# Fitting a minibinder to an Aerococcus ADP-ribosylglycohydrolase

This site on an ADP-ribosylglycohydrolase from Aerococcus mixes aromatic and aliphatic side chains with acidic and basic ones, spread over helices and loops. A binder has to cover the nonpolar surface while accommodating charged groups that are costly to take out of water. Here a 94-residue minibinder meets the site with its second and third helices.

Target sequence: MLGAIIGDIVGSRFELNNYRGKDFELFHPDCHLTDDSIMTLAVGEALMKAVGRSGGLAKDAEFLGLLEEEAVRSMQTWGRKYPTAGYGKNFFRWIYSRKPQPYQSIGNGAGMRISPVADLARSEEEVLAWGSVVTGISHDSEEAFLGAWTLALAIYQAKTGVDPEDIFKQIATEVYDLNFTIDNLRPHYSFHANCADSIPQALVAVRDGEDFEDCLRLAVSLGGDSDTIASMAGAMAAYLYPIPQAIADQALSYLDDDQAALYHAWQDFCRKYQA

Starting binder sequence: SPLRELLEFDKQNVLNDDDVEEAIGVSAEAFYEVRMALKHGKDGVSESEIVELIALMERFIKALLKPEPDKDEIVNALEDLIALHEELMDKLNQ

Predicted structure:
């Protein structure tokens, strides 16, 4: 969760005015949480509520039904509370719908919000089961499922100590073309909001990066949907590199009281289930 | 424009759930149109104008979702939203 939120905040001021370089102040008064962070928090809340109602972590049909209910409720509640966060047009319609239905979205919103699934899961089966629910309530396209699964599994494998070289090799063999560098792509990359044209870029930013901050700087430097690429990169990079305390403290200062309360509840919740 | 077509609500006695959902969707499309032009490198619209457009859209959506909707409030909010959206699109298309 924290890596995704930091990436979102760091990239947020470049969303409408891309920088396309690495040499920028990491934090600025214009930085803020966007829809990336709000929906990431909402997914975390949904997981906590589903576990509370079921009495534990599970992946059976009853638990997945509870998670579906809580995911819709939390995303709509938080979406309506922060209507200016930057949602896509179809997701904005979904937030306000009385009977929200999936709409075959291929948007990278499926990837940007997925990190809490990987943070909490204890197996790849839980990652895929919970990720399918959280994704399929709006983004039920093949491209979006593939994007959400691939990113969530990559984050989970990083969390559990899988060699990053093996993680990227498996993705490169089975899912996405990762045969580029951020530096070589940067002059040719334009704005893309779909999974297939932004998630590989976030993965390569993590692969090319030398520490947590460098991964974020590479992601932002690519341009395009830079806050979302940085959010997705940050979610994985947080398990490969220590997050510097100064960066974490500065990022968390952007949260309002309600966002901070949810974030801290999530951190306590994850500590409870890590053992 | 799609937003102007929503002014047909002034001729209706009752807005059903489908009418409300359509109006929300059309207003979201209008905002998205401005956002995408900016993300694709067009300029001429300030951050404060974007915040104002969002505020007008929120005012319109809130008027639509009231338990007892007021048609005059809805139409007035819609007219303000139309005016700003058209102004911003004119700037972006220059």
């Amino acid at each position: 969760m924290l890596g995704a939120i930091i990436g979102d905040i760091v990239g947020s001021r470049f969303e409408l005015n891309n920088y396309r370089g690495k040499d920028f102040e990491l934090f600025h008064p214009d930085c803020h949480l966007t829809d990336d962070s709000i929906m990431t928090l909402a997914v975390g809340e949904a997981l906590m509520k589903a576990v509370g109602r079921s009495g534990g972590l599970a992946k059976d049909a009853e638990f997945l039904g509870l998670l579906e209910e809580e995911a819709v409720r939390s995303m709509q509640t938080w979406g309506r509370k922060y209507p200016t966060a930057g949602y896509g047009k179809n997701f904005f319609r979904w937030i306000y719908s009385r009977k929200p239905q999936p709409y075959q979205s291929i948007g990278n919103g499926a990837g940007m919000r997925i990190s809490p699934v990987a943070d909490l899961a204890r197996s790849e089966e839980e990652v895929l089961a919970w990720g399918s629910v959280v994704t399929g309530i709006s983004h039920d396209s093949e491209e979006a499922f593939l994007g959400a699964w691939t990113l969530a599994l990559a984050i989970y494998q990083a969390k559990t100590g899988v060699d990053p070289e093996d993680i990227f090799k498996q993705i490169a063999t089975e899912v996405y073309d990762l045969n580029f560098t951020i530096d070589n792509l940067r002059p040719h990359y334009s704005f893309h909001a779909n999974c297939a044209d932004s998630i590989p870029q976030a993965l390569v930013a993590v692969r090319d990066g030398e520490d947590f901050e460098d991964c974020l700087r590479l992601a932002v430097s690519l341009g395009g949907d830079s806050d979302t690429i940085a959010s997705m990169a940050g979610a994985m990079a947080a398990y490969l590199y220590p997050i510097p305390q100064a960066i974490a403290d500065q990022a968390l200062s952007y949260l309002d009281d309600d966002q901070a309360a949810l974030y801290h509840a999530w951190q306590d919740f994850c500590r409870k289930y890590q053992a | 424009s799609p937003l102007r077509e929503l002014l047909e609500f002034d001729k209706q006695n009752v807005l059903n759930d489908d009418d409300v959902e359509e109006a929300i969707g059309v207003s979201a499309e209008a905002f998205y149109e401005v956002r995408m032009a900016l993300k694709h490198g067009k300029d001429g619209v300030s951050e404060s104008e974007i915040v104002e457009l969002i505020a007008l859209m929120e005012r319109f959506i809130k008027a639509l979702l009231k338990p007892e909707p007021d048609k005059d409030e809805i139409v007035n909010a819609l007219e303000d939203l139309i005016a700003l959206h058209e102004e911003l699109m004119d700037k972006l298309n220059q």

All structures and outcomes below are computed, and none has been measured. Each variant is compared with the reference, meaning the best design so far, which at first is the starting binder.

## E47->R

The mutation E47->R, in binder helix 3, is computed to be strongly favorable. The glutamate has no lasting contact with the target, whereas arginine lies against target D30, forms a salt bridge with it and hydrogen bonds to its backbone. Replacing an acid near another acid plausibly helps in itself, apart from the new pairing.

Other contacts rearrange too: binder E22 gains a salt bridge to target R93, while binder E29 loses its bridge to target K89. This variant becomes the reference.

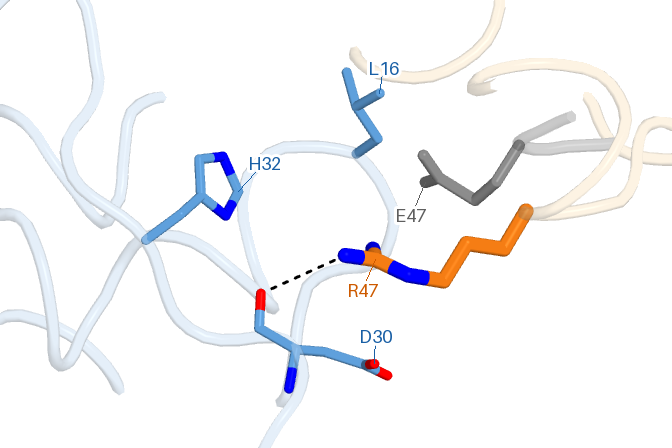
E47->R near target L16, D30 and H32, with the old side chain in gray, the new one in orange and target residues in blue. Each close-up shows one of several predicted models, with close polar atoms joined by dashes; the description keeps to bonds found in a majority of the models.

## L38->F

With L38->F in helix 2, predicted affinity decreases sharply. Leucine rests against target L16, but phenylalanine finds no stable partner. The binder shifts, and its D18 and E21 lose their salt bridges to target R98. The ring probably cannot fit where the smaller leucine sits, although both are hydrophobic. The reference keeps L38.

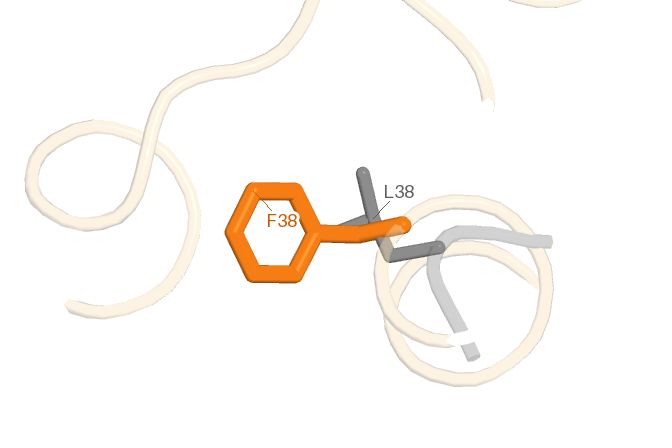
L38->F, with the old binder superimposed on the new pose and no target residue near enough to draw.

## I50->E

The I50->E variant scores far below the reference. This helix 3 isoleucine only grazes target L16, and glutamate makes no persistent contact. Farther away, binder D18 and E21 lose their salt bridges to target R98, as does binder E22 to target R93. A charge may be poorly tolerated at this nonpolar edge, disturbing how the helices sit. I50 stays.

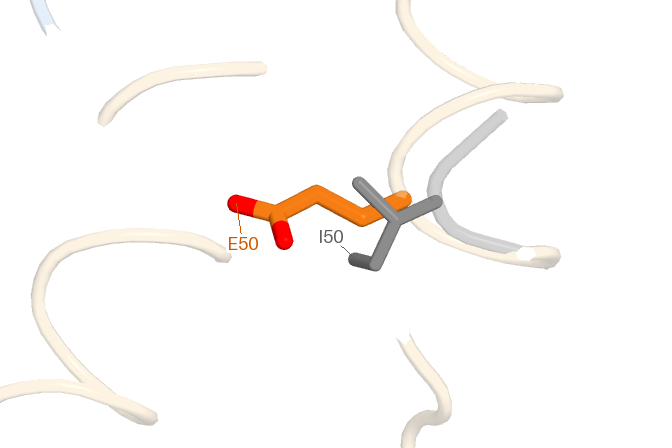
I50->E, with the old binder overlaid on the new pose and no target residue within drawing range.

## E21->S

The calculation strongly disfavors E21->S in helix 2. Glutamate lies along target S97 and R98, engaging R98 through both a salt bridge and a hydrogen bond to its backbone. Serine instead hydrogen bonds to the backbone of target Y96. That bond apparently cannot make up for the lost reach and charge, so E21 is retained.

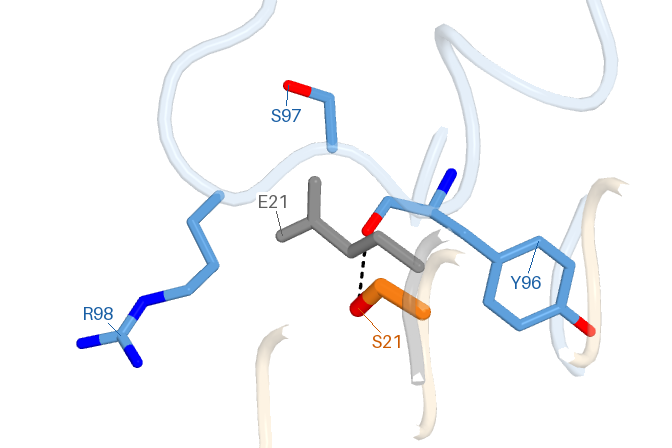
E21->S beside target Y96, S97 and R98.

## E29->R

Reversing a helix 2 charge with E29->R is computed to be highly unfavorable. Glutamate touches target K89 and pairs with target R93, whereas arginine brings a positive charge close to K89. Binder Y32 also loses contact with target G88, and binder E58 with target T84. Exchanging attraction for repulsion is the likely cause, and E29 remains.

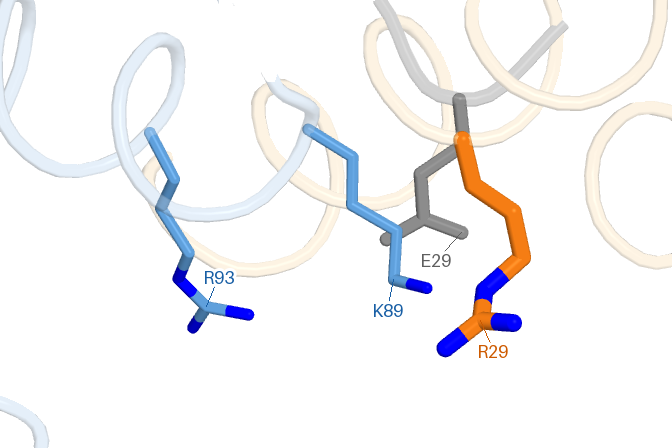
E29->R with target K89 and R93.

## L65->I

L65->I, in helix 3, scores below the reference. Leucine meets the ring of target Y96, a contact that isoleucine does not maintain, and the hydrogen bond from binder E58 to target T84 also disappears. The two side chains are isomers, but isoleucine branches closer to the backbone, which may leave it short of the ring. Leucine is kept.

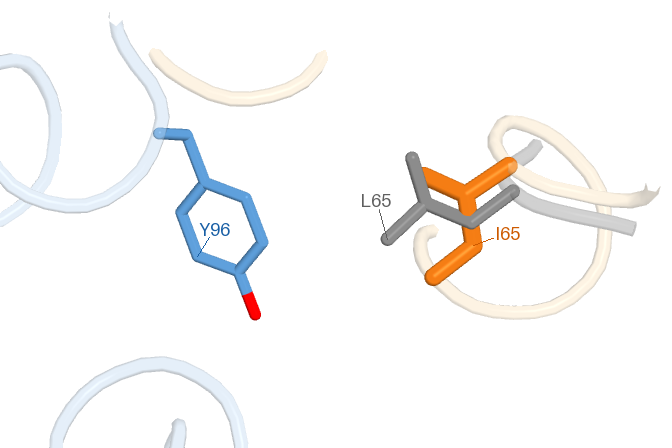
L65->I next to target Y96.

## R35->I

Predicted affinity decreases with R35->I in helix 2. Arginine contacts target L16 and G86 and hydrogen bonds to the backbone of target G86 and Y87. Isoleucine merely brushes target T84, and the pose moves, breaking salt bridges to target R98. A long hydrogen bond donor seems to help position the binder against this loop, so R35 stays.

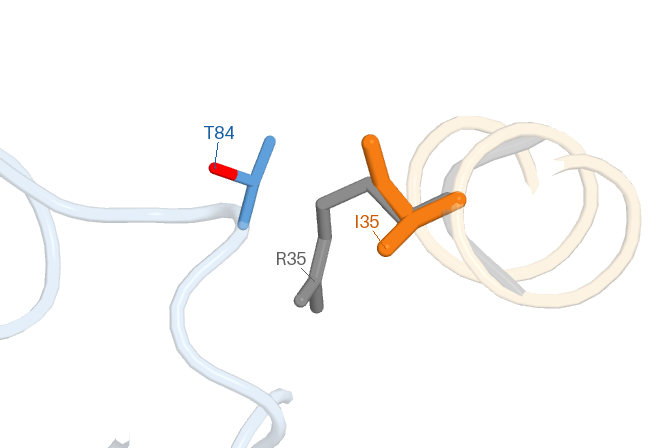
R35->I near target T84, with the old binder superimposed on the new pose.

## D17->P

D17->P, in helix 2, is favored by the calculation. Aspartate both touches target R98 and forms a salt bridge with it, while proline keeps only the nonionic contact. The contacts therefore do not explain the gain. One possibility is that proline, whose ring restricts the backbone, steadies this part of the binder. The new reference carries E47->R + D17->P.

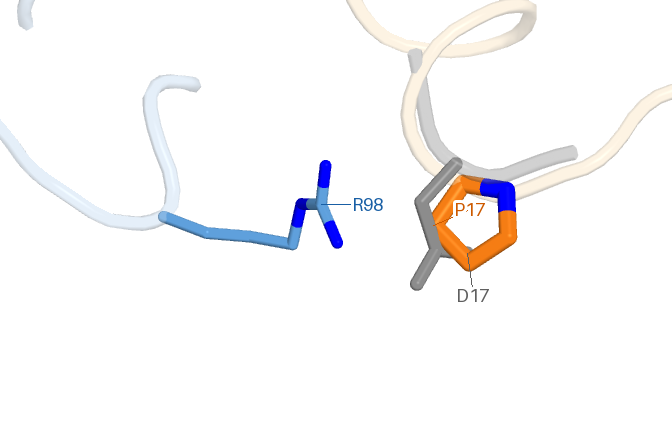
D17->P alongside target R98.

## I50->V

Shortening a helix 3 side chain with I50->V leaves predicted affinity essentially unchanged. Valine settles against target L16, which isoleucine only skims, but the fuller contact brings no clear benefit. Set beside the glutamate variant, this suggests that nonpolar character matters more here than exact size. The reference retains I50.

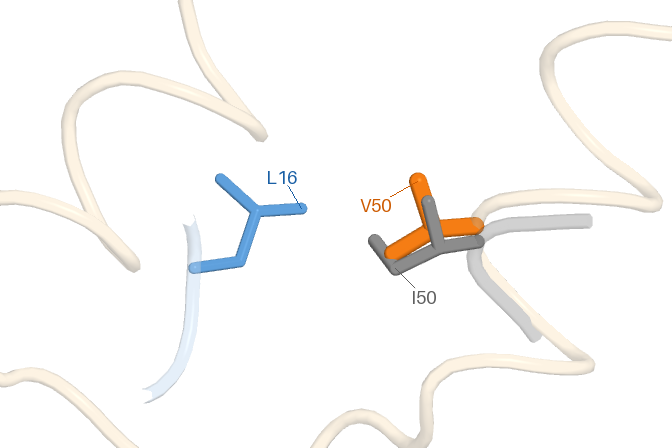
I50->V beside target L16.

## D43->K

The loop mutation D43->K scores level with the reference. Aspartate has no regular partner on the target, and lysine reaches out to hydrogen bond with target N17. Such a bond may add little when it competes with water and restrains a flexible side chain. The mutation is not carried forward.

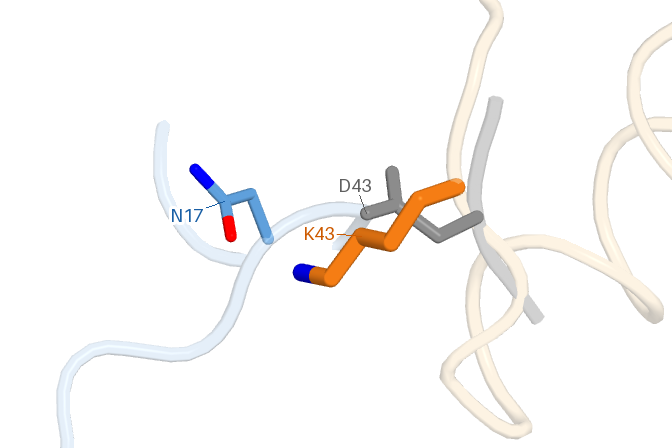
D43->K with target N17.

## I54->G

Predicted affinity increases greatly with I54->G in helix 3. Isoleucine sits against target T84, whereas glycine hardly reaches it. Binder F31 now contacts T84 and binder E58 meets target P83, although binder K39 loses a salt bridge to target D225.

Glycine usually costs helix stability, but here removing bulk may let the neighboring side chains settle against the target loop. The reference becomes E47->R + D17->P + I54->G.

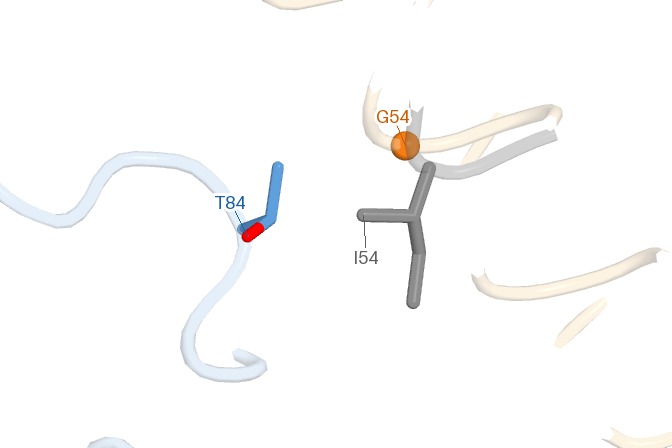
I54->G facing target T84.

## I50->V in the G54 background

Applied to the updated reference, I50->V is again computed to be neutral. Both isoleucine and valine now lie against target L16, so the extra carbon of isoleucine appears dispensable. I50 remains in place.

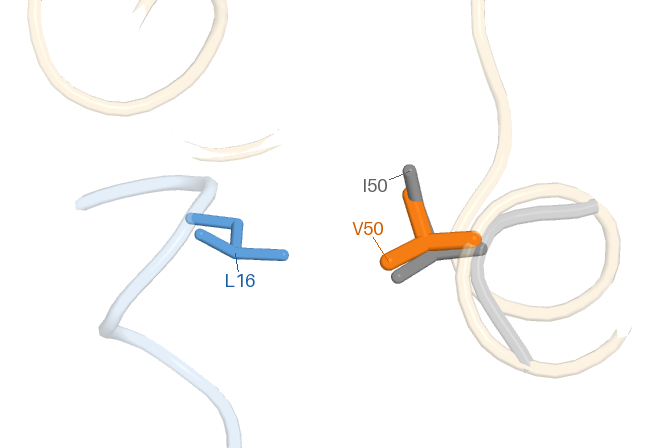
I50->V shown with target L16.

## R47->Y

The calculation has no clear preference between R47->Y and the reference. Arginine's contact and salt bridge with target D30 give way to tyrosine resting on target H32. The bridge is thus replaceable: either the ring contact compensates, or much of the earlier gain comes from removing glutamate. R47 is retained.

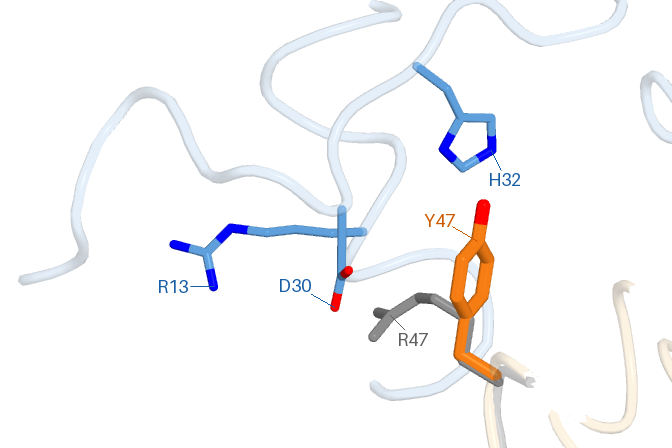
R47->Y among target R13, D30 and H32.

## F31->Y

F31->Y, in helix 2, makes little difference to predicted affinity. Both rings contact target T84, and the tyrosine hydroxyl adds a hydrogen bond to its backbone. That bond may only repay the cost of taking the hydroxyl out of water. The reference keeps F31.

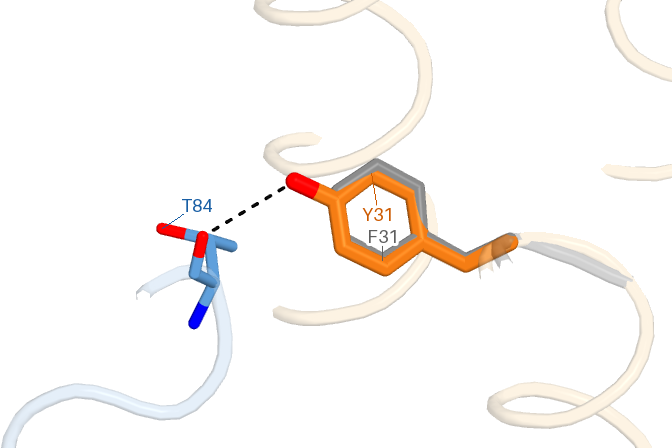
F31->Y next to target T84.

## Y32->W

The helix 2 variant Y32->W scores about the same as the reference. Tyrosine and tryptophan each cover target G88 and K89, and the larger ring finds no additional partner. Either aromatic seems adequate, and Y32 stays.

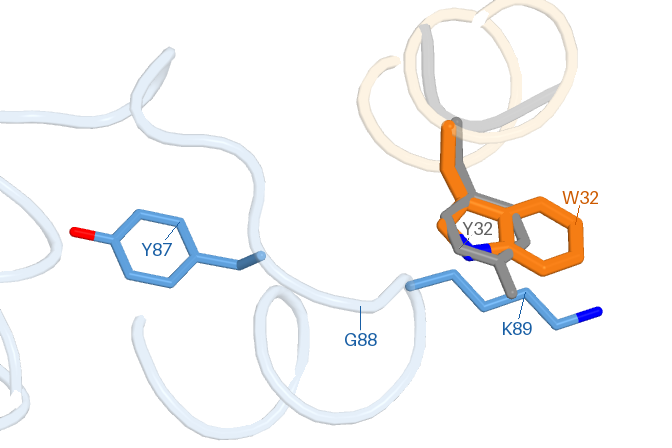
Y32->W with target Y87, G88 and K89.

## What this target wants from a binder

The best design is D17->P + E47->R + I54->G. It scores far above the starting binder, and its interface is predicted with confidence.

Final binder sequence: SPLRELLEFDKQNVLNPDDVEEAIGVSAEAFYEVRMALKHGKDGVSRSEIVELGALMERFIKALLKPEPDKDEIVNALEDLIALHEELMDKLNQ

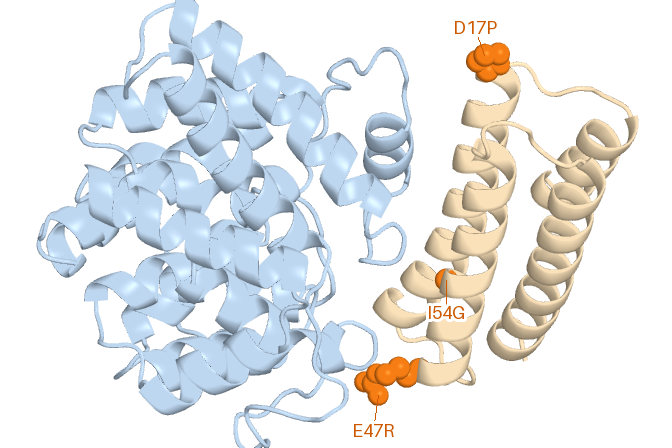
The final complex, with the target in pale blue, the binder in pale orange and side chains that differ from the start as orange spheres.

The predictions favor nonpolar side chains of well-matched shape. Binder I24, A28, M57, I61 and L65 cover the aromatic patch of target F92 and Y96. Of these, only position 65 is varied, and leucine is preferred to isoleucine. Around target L16, the calculation favors leucine over phenylalanine at binder 38, and isoleucine or valine over glutamate at 50. Near target T84, it favors glycine over isoleucine at binder 54 and accepts either tested aromatic at 31. Binder 32, over target G88 and K89, is similarly tolerant.

Charge preferences are local. Facing the basic target residues K89, R93 and R98, the predictions favor glutamate at binder 21 and 29, although proline outscores aspartate at 17. By target E15 and L16, they favor arginine over isoleucine at binder 35. Near target D30, arginine or tyrosine suits binder 47, where glutamate is best avoided.

Overall, the calculations disfavor like charges placed together, excess bulk at binder 38 and 54, and short replacements at 21 and 35. An added hydrogen bond, as at binder 31 or 43, does not by itself raise predicted affinity.